Editing a Minibinder Against an ACT Domain-Containing Protein

The binder covers a surface where a helix of the target lies beside the edge of a beta strand. Nonpolar side chains fill the middle of this patch, while the strand edge and a nearby loop offer backbone groups for hydrogen bonding. The target is an ACT domain-containing protein from Nocardioides, possibly a single domain of it, and the binder is an 82-residue minibinder.

Target sequence: MTDQLPETLLITLSGKDRPGVTSTIFATLSRAGVEVVDIEQIVLRGRLILGVLVTAPRDWKKLSAAVVETAQALDMTVDVERGVGDNRSRAVAAPT

Starting design: SPRRRAEARYDAATRTATVDIFRIGESTPIDTFTVDIEPGLSVNMIGAFVFAALADFVRAEIRMREPVSKDPDNARFRFDIR

The two are predicted to dock like this:
Amino acid sequence: MTDQLPETLLITLSGKDRPGVTSTIFATLSRAGVEVVDIEQIVLRGRLILGVLVTAPRDWKKLSAAVVETAQALDMTVDVERGVGDNRSRAVAAPT
Amino acid sequence: SPRRRAEARYDAATRTATVDIFRIGESTPIDTFTVDIEPGLSVNMIGAFVFAALADFVRAEIRMREPVSKDPDNARFRFDIR
């Protein structure tokens, strides 16, 4: 069996850390029906950096636009990057 | 910062996840809280909302591990906290 890597979206959110940011982003993702593959966050000097890896839906551009809109409403910087694979596929190139 | 871990268990009948936080190597929780989560979500999305509540509670580096139980009515999760 081959290890086919699924298409994924990496959502990277950063900005001032405040309650409710993470839940608001996940509400947007929940409405889109995507599956969360991985989540990590760090907080440094009151700033949140959140990484969320989700399965890419067929209409990933619509999801990307919804995530950007949500991030803008939260006054957060966001990047949405389409790719393949998950942290296991990246572990070959950059073990932690 | 001392490392911690969290365990969560979700019960769809009560619409509540209970989250216990432990110091690594200890079996007695140092903190416990609950979060209300609507039923009918996938296991991974339930885990995401538990993650969000934990994130607000600890304000620390958190990584979600693979779910322990994938039954969406009785899901169980584990988290690493730094």

The binder meets this surface with its first helix, the following loop and its fourth strand. Each candidate is made from the best design so far and compared with it. However plausible they seem, all structures and binding effects here are computed, not measured.

Candidate 1. The edit A52S adds a hydroxyl to a binder helix residue that rests against target T22, S23 and F26. It is predicted to be tolerated, with no clear gain, and is not kept. Serine touches the same residues, probably because it is small enough to fit where alanine does.

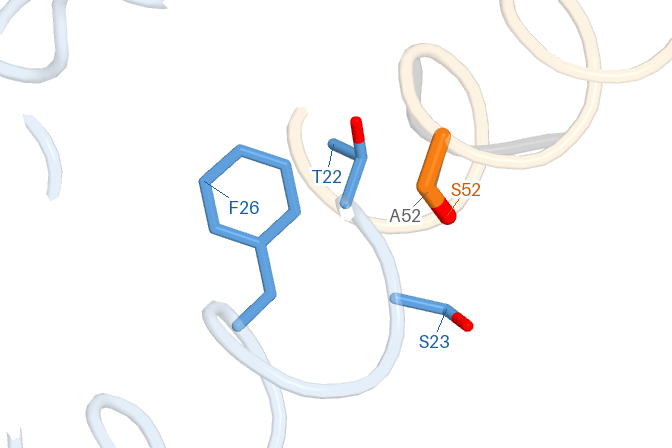
A52S beside target T22, S23 and F26, with the old side chain in gray, the new one in orange and target residues in blue. Each close-up shows one of several predicted models, with close polar atoms joined by dashes; the discussion ignores those that don't recur across predictions.

Candidate 2. F51N replaces a ring on the binder helix that reaches both the target helix, at T22 and F26, and the target strand, at I39, E40 and Q41. Predicted affinity is lower, so F51 stays. The binder can no longer be placed with confidence. A short polar amide presumably cannot fill the space between helix and strand as the ring does.

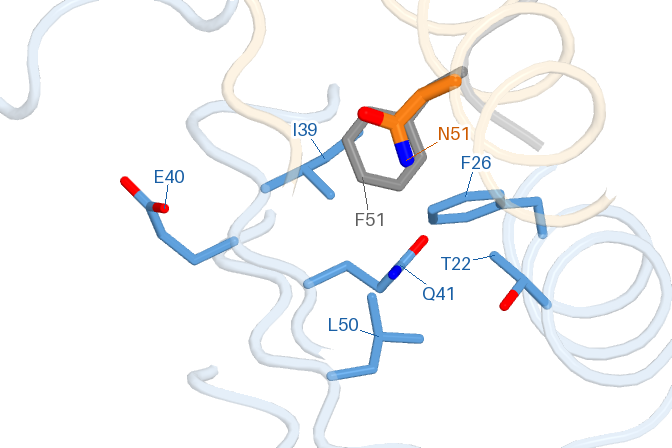
F51N with target T22, F26, I39, E40, Q41 and L50.

Candidate 3. D56N removes the charge from a binder helix residue that lies against target P19 and hydrogen bonds to the backbone of G20. This candidate scores below the best design so far and is set aside. Asparagine makes no lasting contact with the target. Since the side chains are similar in size, the likely difference is that a carboxylate is the better acceptor for a backbone NH.

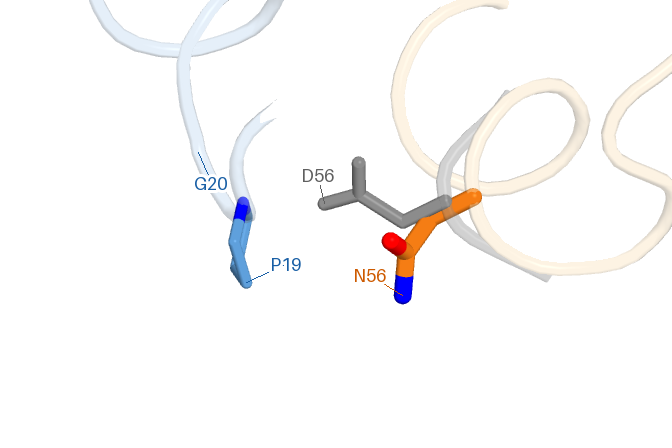
D56N with target P19 and G20.

Candidate 4. M45Q puts an amide in place of a methionine on the binder helix that contacts target L29, S30 and V36. The predicted effect is strongly negative, and M45 is retained. No reliable binding arrangement emerges. Glutamine has about the reach of methionine, which suggests that its polar tip is what suits this largely nonpolar patch so poorly.

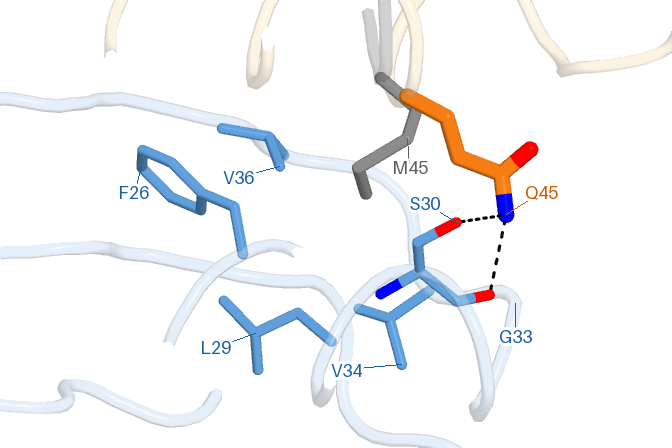
M45Q with target residues including F26, L29, S30 and V36.

Candidate 5. F49W enlarges a ring on the binder helix that lies across target F26, A27 and S30. The candidate is expected to be a weaker binder and is dropped. Tryptophan keeps only the contact with A27, perhaps because the larger ring cannot settle as closely along the target helix.

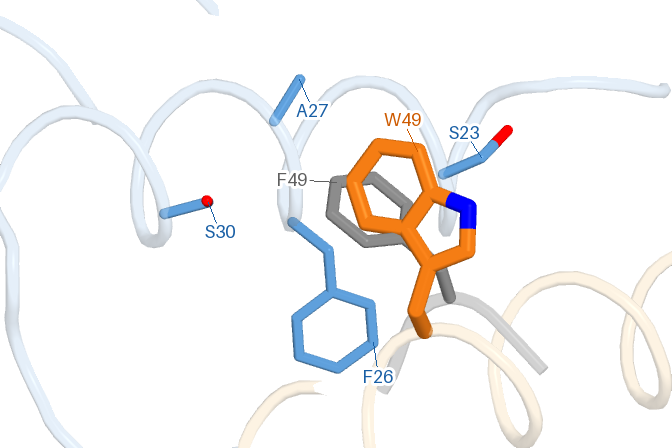
F49W with target S23, F26, A27 and S30.

Candidate 6. I62L changes a residue in the binder's fourth strand that touches target Q41 and shares a backbone hydrogen bond with it. The edit is predicted to be advantageous, and this becomes the best design so far. Leucine makes the same contacts, so they do not explain the gain. Moving the branch one carbon away from the backbone may ease local packing.

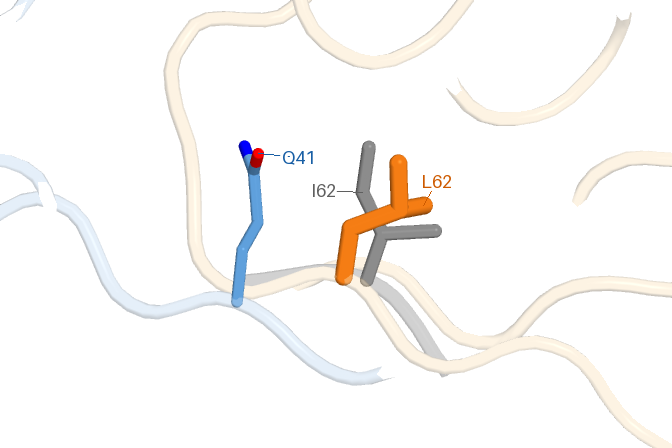
I62L with target Q41.

Candidate 7. F49E puts a carboxylate where the binder's ring meets F26, A27 and S30 of the target helix. The candidate scores below the I62L design, which remains in place. Glutamate only grazes F26. Its charge is probably costly to bury on a patch that offers no positive partner.

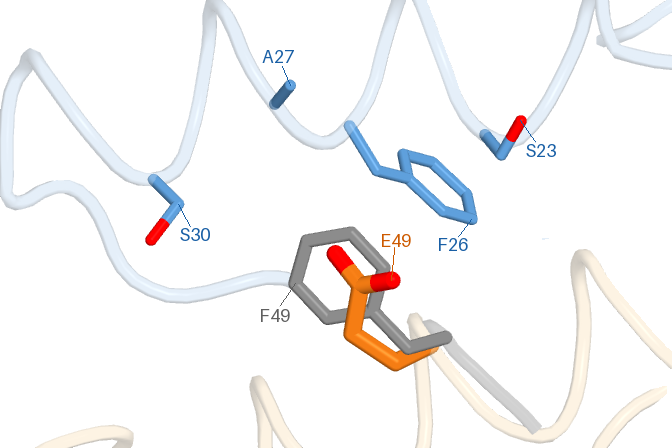
F49E with target S23, F26, A27 and S30.

Candidate 8. A48N introduces a larger, polar side chain where the binder helix sits against target F26. Predicted affinity is much lower, and A48 stays. The prediction fails to settle on a trustworthy complex. A reasonable inference is that the helices approach closely here, leaving room for a methyl group but not for an amide.

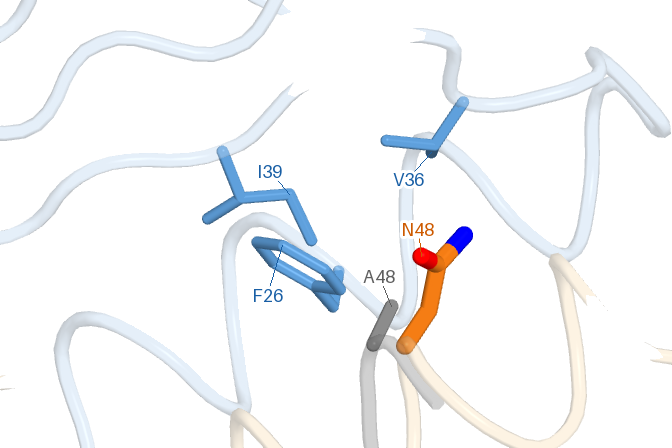
A48N with target F26, V36 and I39.

Candidate 9. M45S shortens the binder methionine, which in the best design so far touches target S30 and V36. The edit is predicted to be very damaging and is discarded. The binder's position on the target becomes uncertain, as it does with glutamine. With both a long and a short polar replacement faring poorly, this site appears to need nonpolar contact.

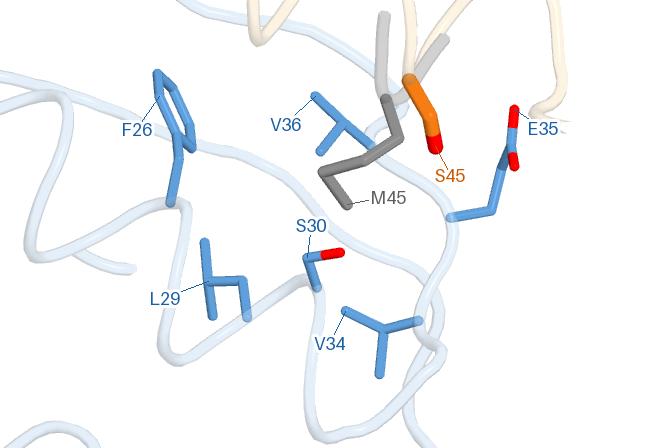
M45S with target residues including F26, L29, S30 and V36.

Candidate 10. F51I substitutes a branched aliphatic side chain for the binder ring that spans target T22, F26, I39, E40 and Q41. The candidate is expected to be a much weaker binder, so F51 is kept. There is no dependable model of its interface. Nonpolar character alone seems insufficient, since isoleucine lacks the reach and flat face of phenylalanine.

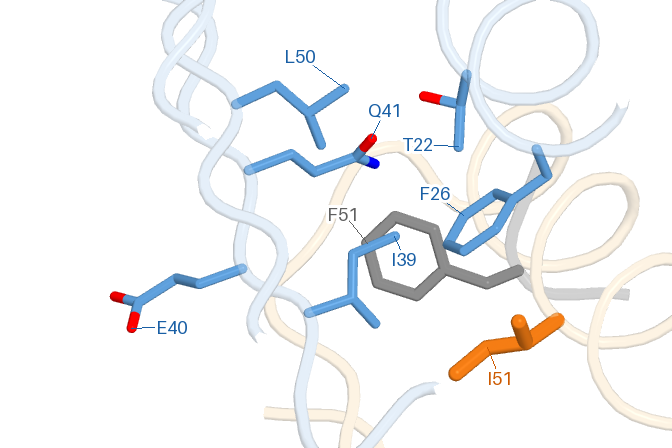
F51I with target T22, F26, I39, E40, Q41 and L50.

Candidate 11. E61D takes one methylene out of a binder loop residue that only brushes target Q41, I42 and V43. The predicted effect is strongly positive, and the edit is carried forward with I62L. Aspartate lies against I42 and hydrogen bonds to the backbone of V43. Elsewhere, binder R59 gains a hydrogen bond to the backbone of target D17, while binder R63 loses a salt bridge with target E40. The shorter side chain probably holds its carboxylate at a better distance from the strand edge, with less flexibility to give up on binding.

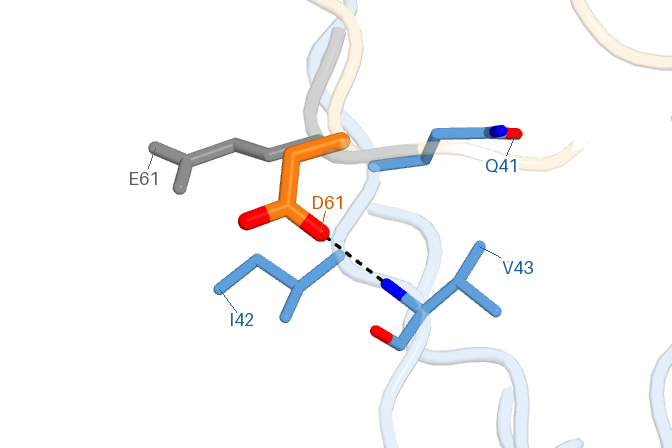
E61D with target Q41, I42 and V43.

Candidate 12. G47R adds a long, charged side chain at a binder helix position that has no consistent contact with the target. Predicted affinity is lower, and glycine stays. Arginine just reaches target V36 and V37. Binder M64 gains a contact with target D38 but loses its backbone hydrogen bond with I39, and binder N44 loses its hydrogen bond to the backbone of V36. The added bulk may nudge the binder out of line with the target strand.

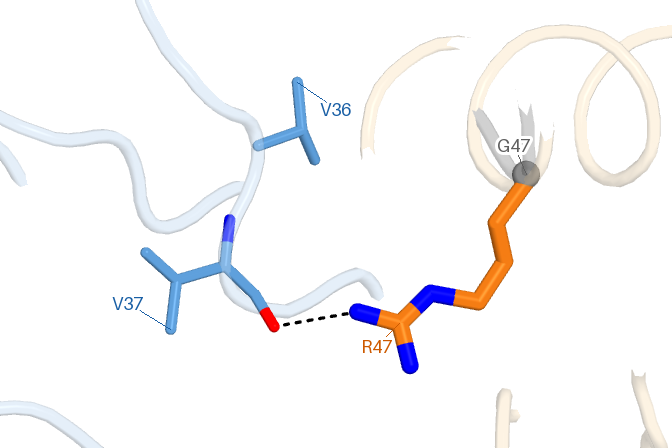
G47R with target V36 and V37.

Candidate 13. F79Y adds a hydroxyl to a ring in the binder's fifth strand, away from the target. This candidate scores above the best design so far and replaces it, with I62L and E61D still in place. Tyrosine does not engage the target either, and binder E66 loses its packing and salt bridge with target R88. These contacts do not account for the improvement, which may arise within the binder's own fold.

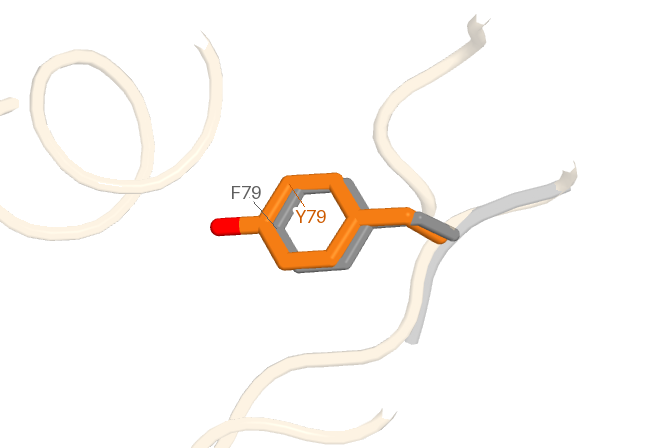
F79Y, with no target residue near enough to be drawn.

Candidate 14. F49A trims to a methyl group the binder ring that covers target F26, A27 and S30. Predicted affinity is about the same, and the edit is not adopted. Alanine touches only F26, and the neighboring contacts shift. Binder M45 gains target F26 and E35, and binder A55 gains T22, whereas binder N44 lets go of V36 and binder F51 of F26. The new packing may offset the losses. The ring thus seems dispensable, which suggests that tryptophan and glutamate suffer from the bulk or charge they bring.

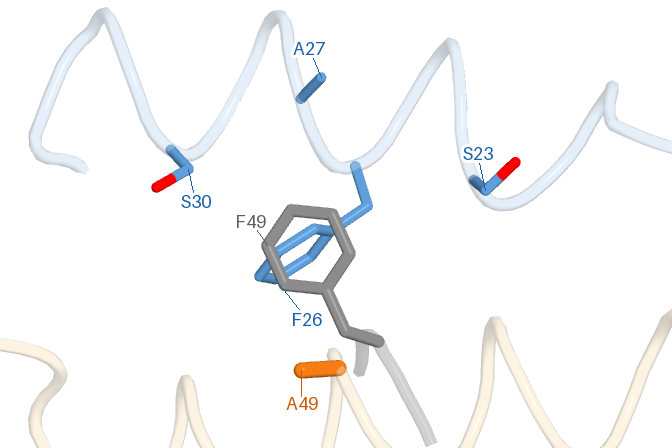
F49A with target S23, F26, A27 and S30.

Candidate 15. F51P places proline in the binder helix, where phenylalanine contacts target T22, F26 and I39 through Q41. The candidate scores far below the best design so far and is rejected. No convincing placement of the binder is found. Besides removing the aromatic ring, proline lacks the NH needed for a helical hydrogen bond and may distort the helix.

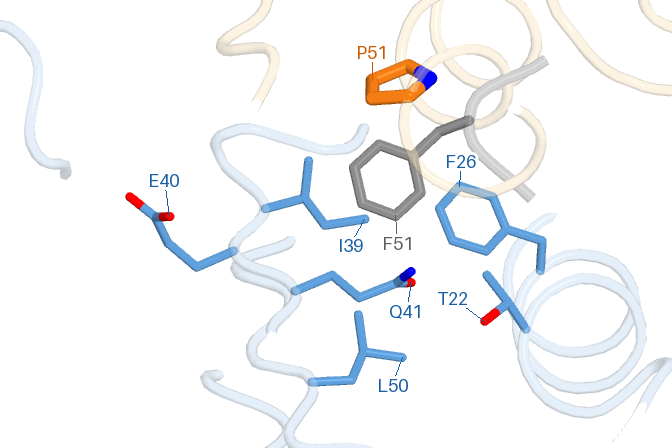
F51P with target T22, F26, I39, E40, Q41 and L50.

Candidate 16. A52L enlarges the binder side chain that faces target T22, S23 and F26. The edit is predicted to be highly damaging, so A52 remains. Leucine touches the same residues, but binder F49 loses target A27, and binder F51 loses T22 and F26. Leucine probably wedges the helices apart. Together with the tolerance for serine, this points to size as the main constraint here.

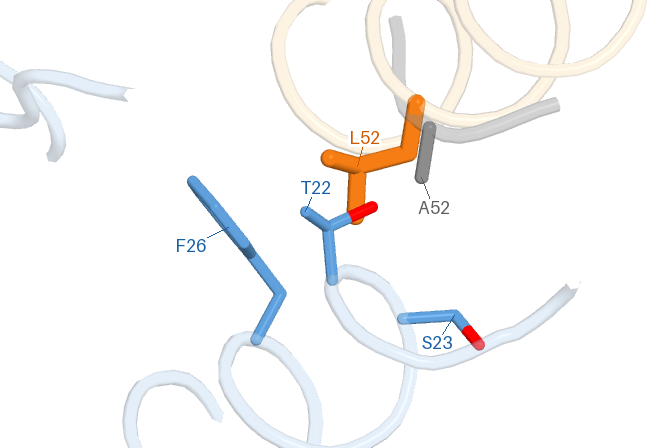
A52L with target T22, S23 and F26.

Candidate 17. D61I puts a nonpolar side chain in place of the binder loop aspartate, which contacts target I42 and hydrogen bonds to the backbone of V43. Predicted affinity is far lower, and D61 is retained. Isoleucine still rests on I42 but cannot form the hydrogen bond. Glutamate also lacks that bond, so a well-placed acceptor is the likely source of aspartate's advantage.

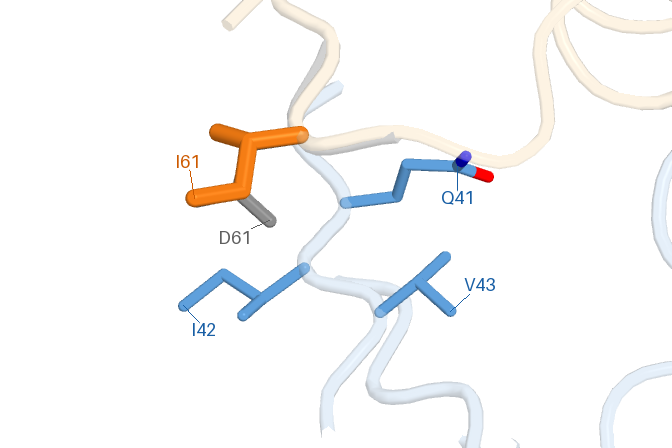
D61I with target Q41, I42 and V43.

Candidate 18. F51T sets a small, branched, polar residue where the binder's ring joins target T22 and F26 to I39, E40 and Q41. The predicted effect is strongly negative, and the edit is not kept. The model leaves the binding arrangement unresolved. Like asparagine, isoleucine and proline, threonine is probably too short to bridge the target's helix and strand.

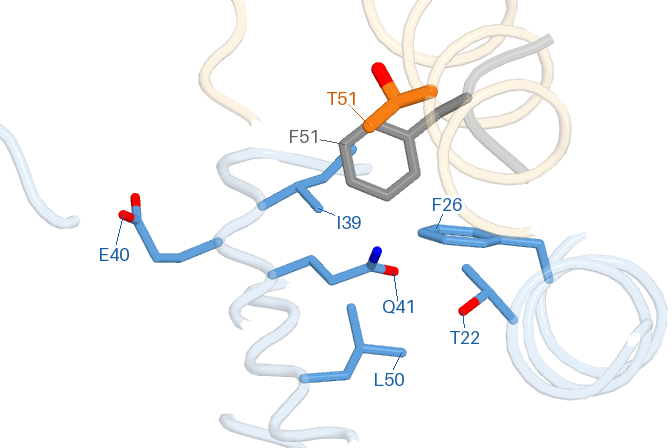
F51T with target T22, F26, I39, E40, Q41 and L50.

The best design overall is candidate 13, which carries I62L, E61D and F79Y. It is expected to be a much stronger binder than the starting design, and its interface is modelled with confidence.

Final design: SPRRRAEARYDAATRTATVDIFRIGESTPIDTFTVDIEPGLSVNMIGAFVFAALADFVRADLRMREPVSKDPDNARFRYDIR

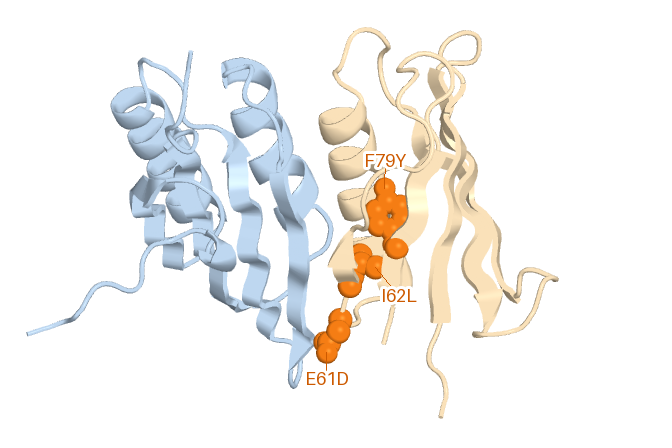
The whole final complex, with the target in pale blue, the binder in pale orange and the side chains that differ from the start as orange spheres.

Against this target, the predictions favor a binder helix that combines large nonpolar side chains with small ones. Binder F51 bridges the target's helix and strand, and M45 covers the patch around target L29 and V36; every replacement tried at either position scores lower. Binder positions 48 and 52, facing target F26, favor small residues: alanine at both, with serine tolerated at 52. Position 49 accepts phenylalanine or alanine, but tryptophan and glutamate are disfavored.

Around this core, the predictions favor hydrogen bonds to the target's backbone. Aspartate suits binder position 56, beside target G20, and position 61, beside target V43. Binder L62 and M64 pair through their backbones with target Q41 and I39, and leucine is preferred to isoleucine at 62. Tyrosine is favored at binder position 79, though it lies outside the interface. The edits to avoid are those that add bulk at binder positions 47, 48 or 52, make 45 polar, remove the ring at 51, or give up the short carboxylates at 56 and 61.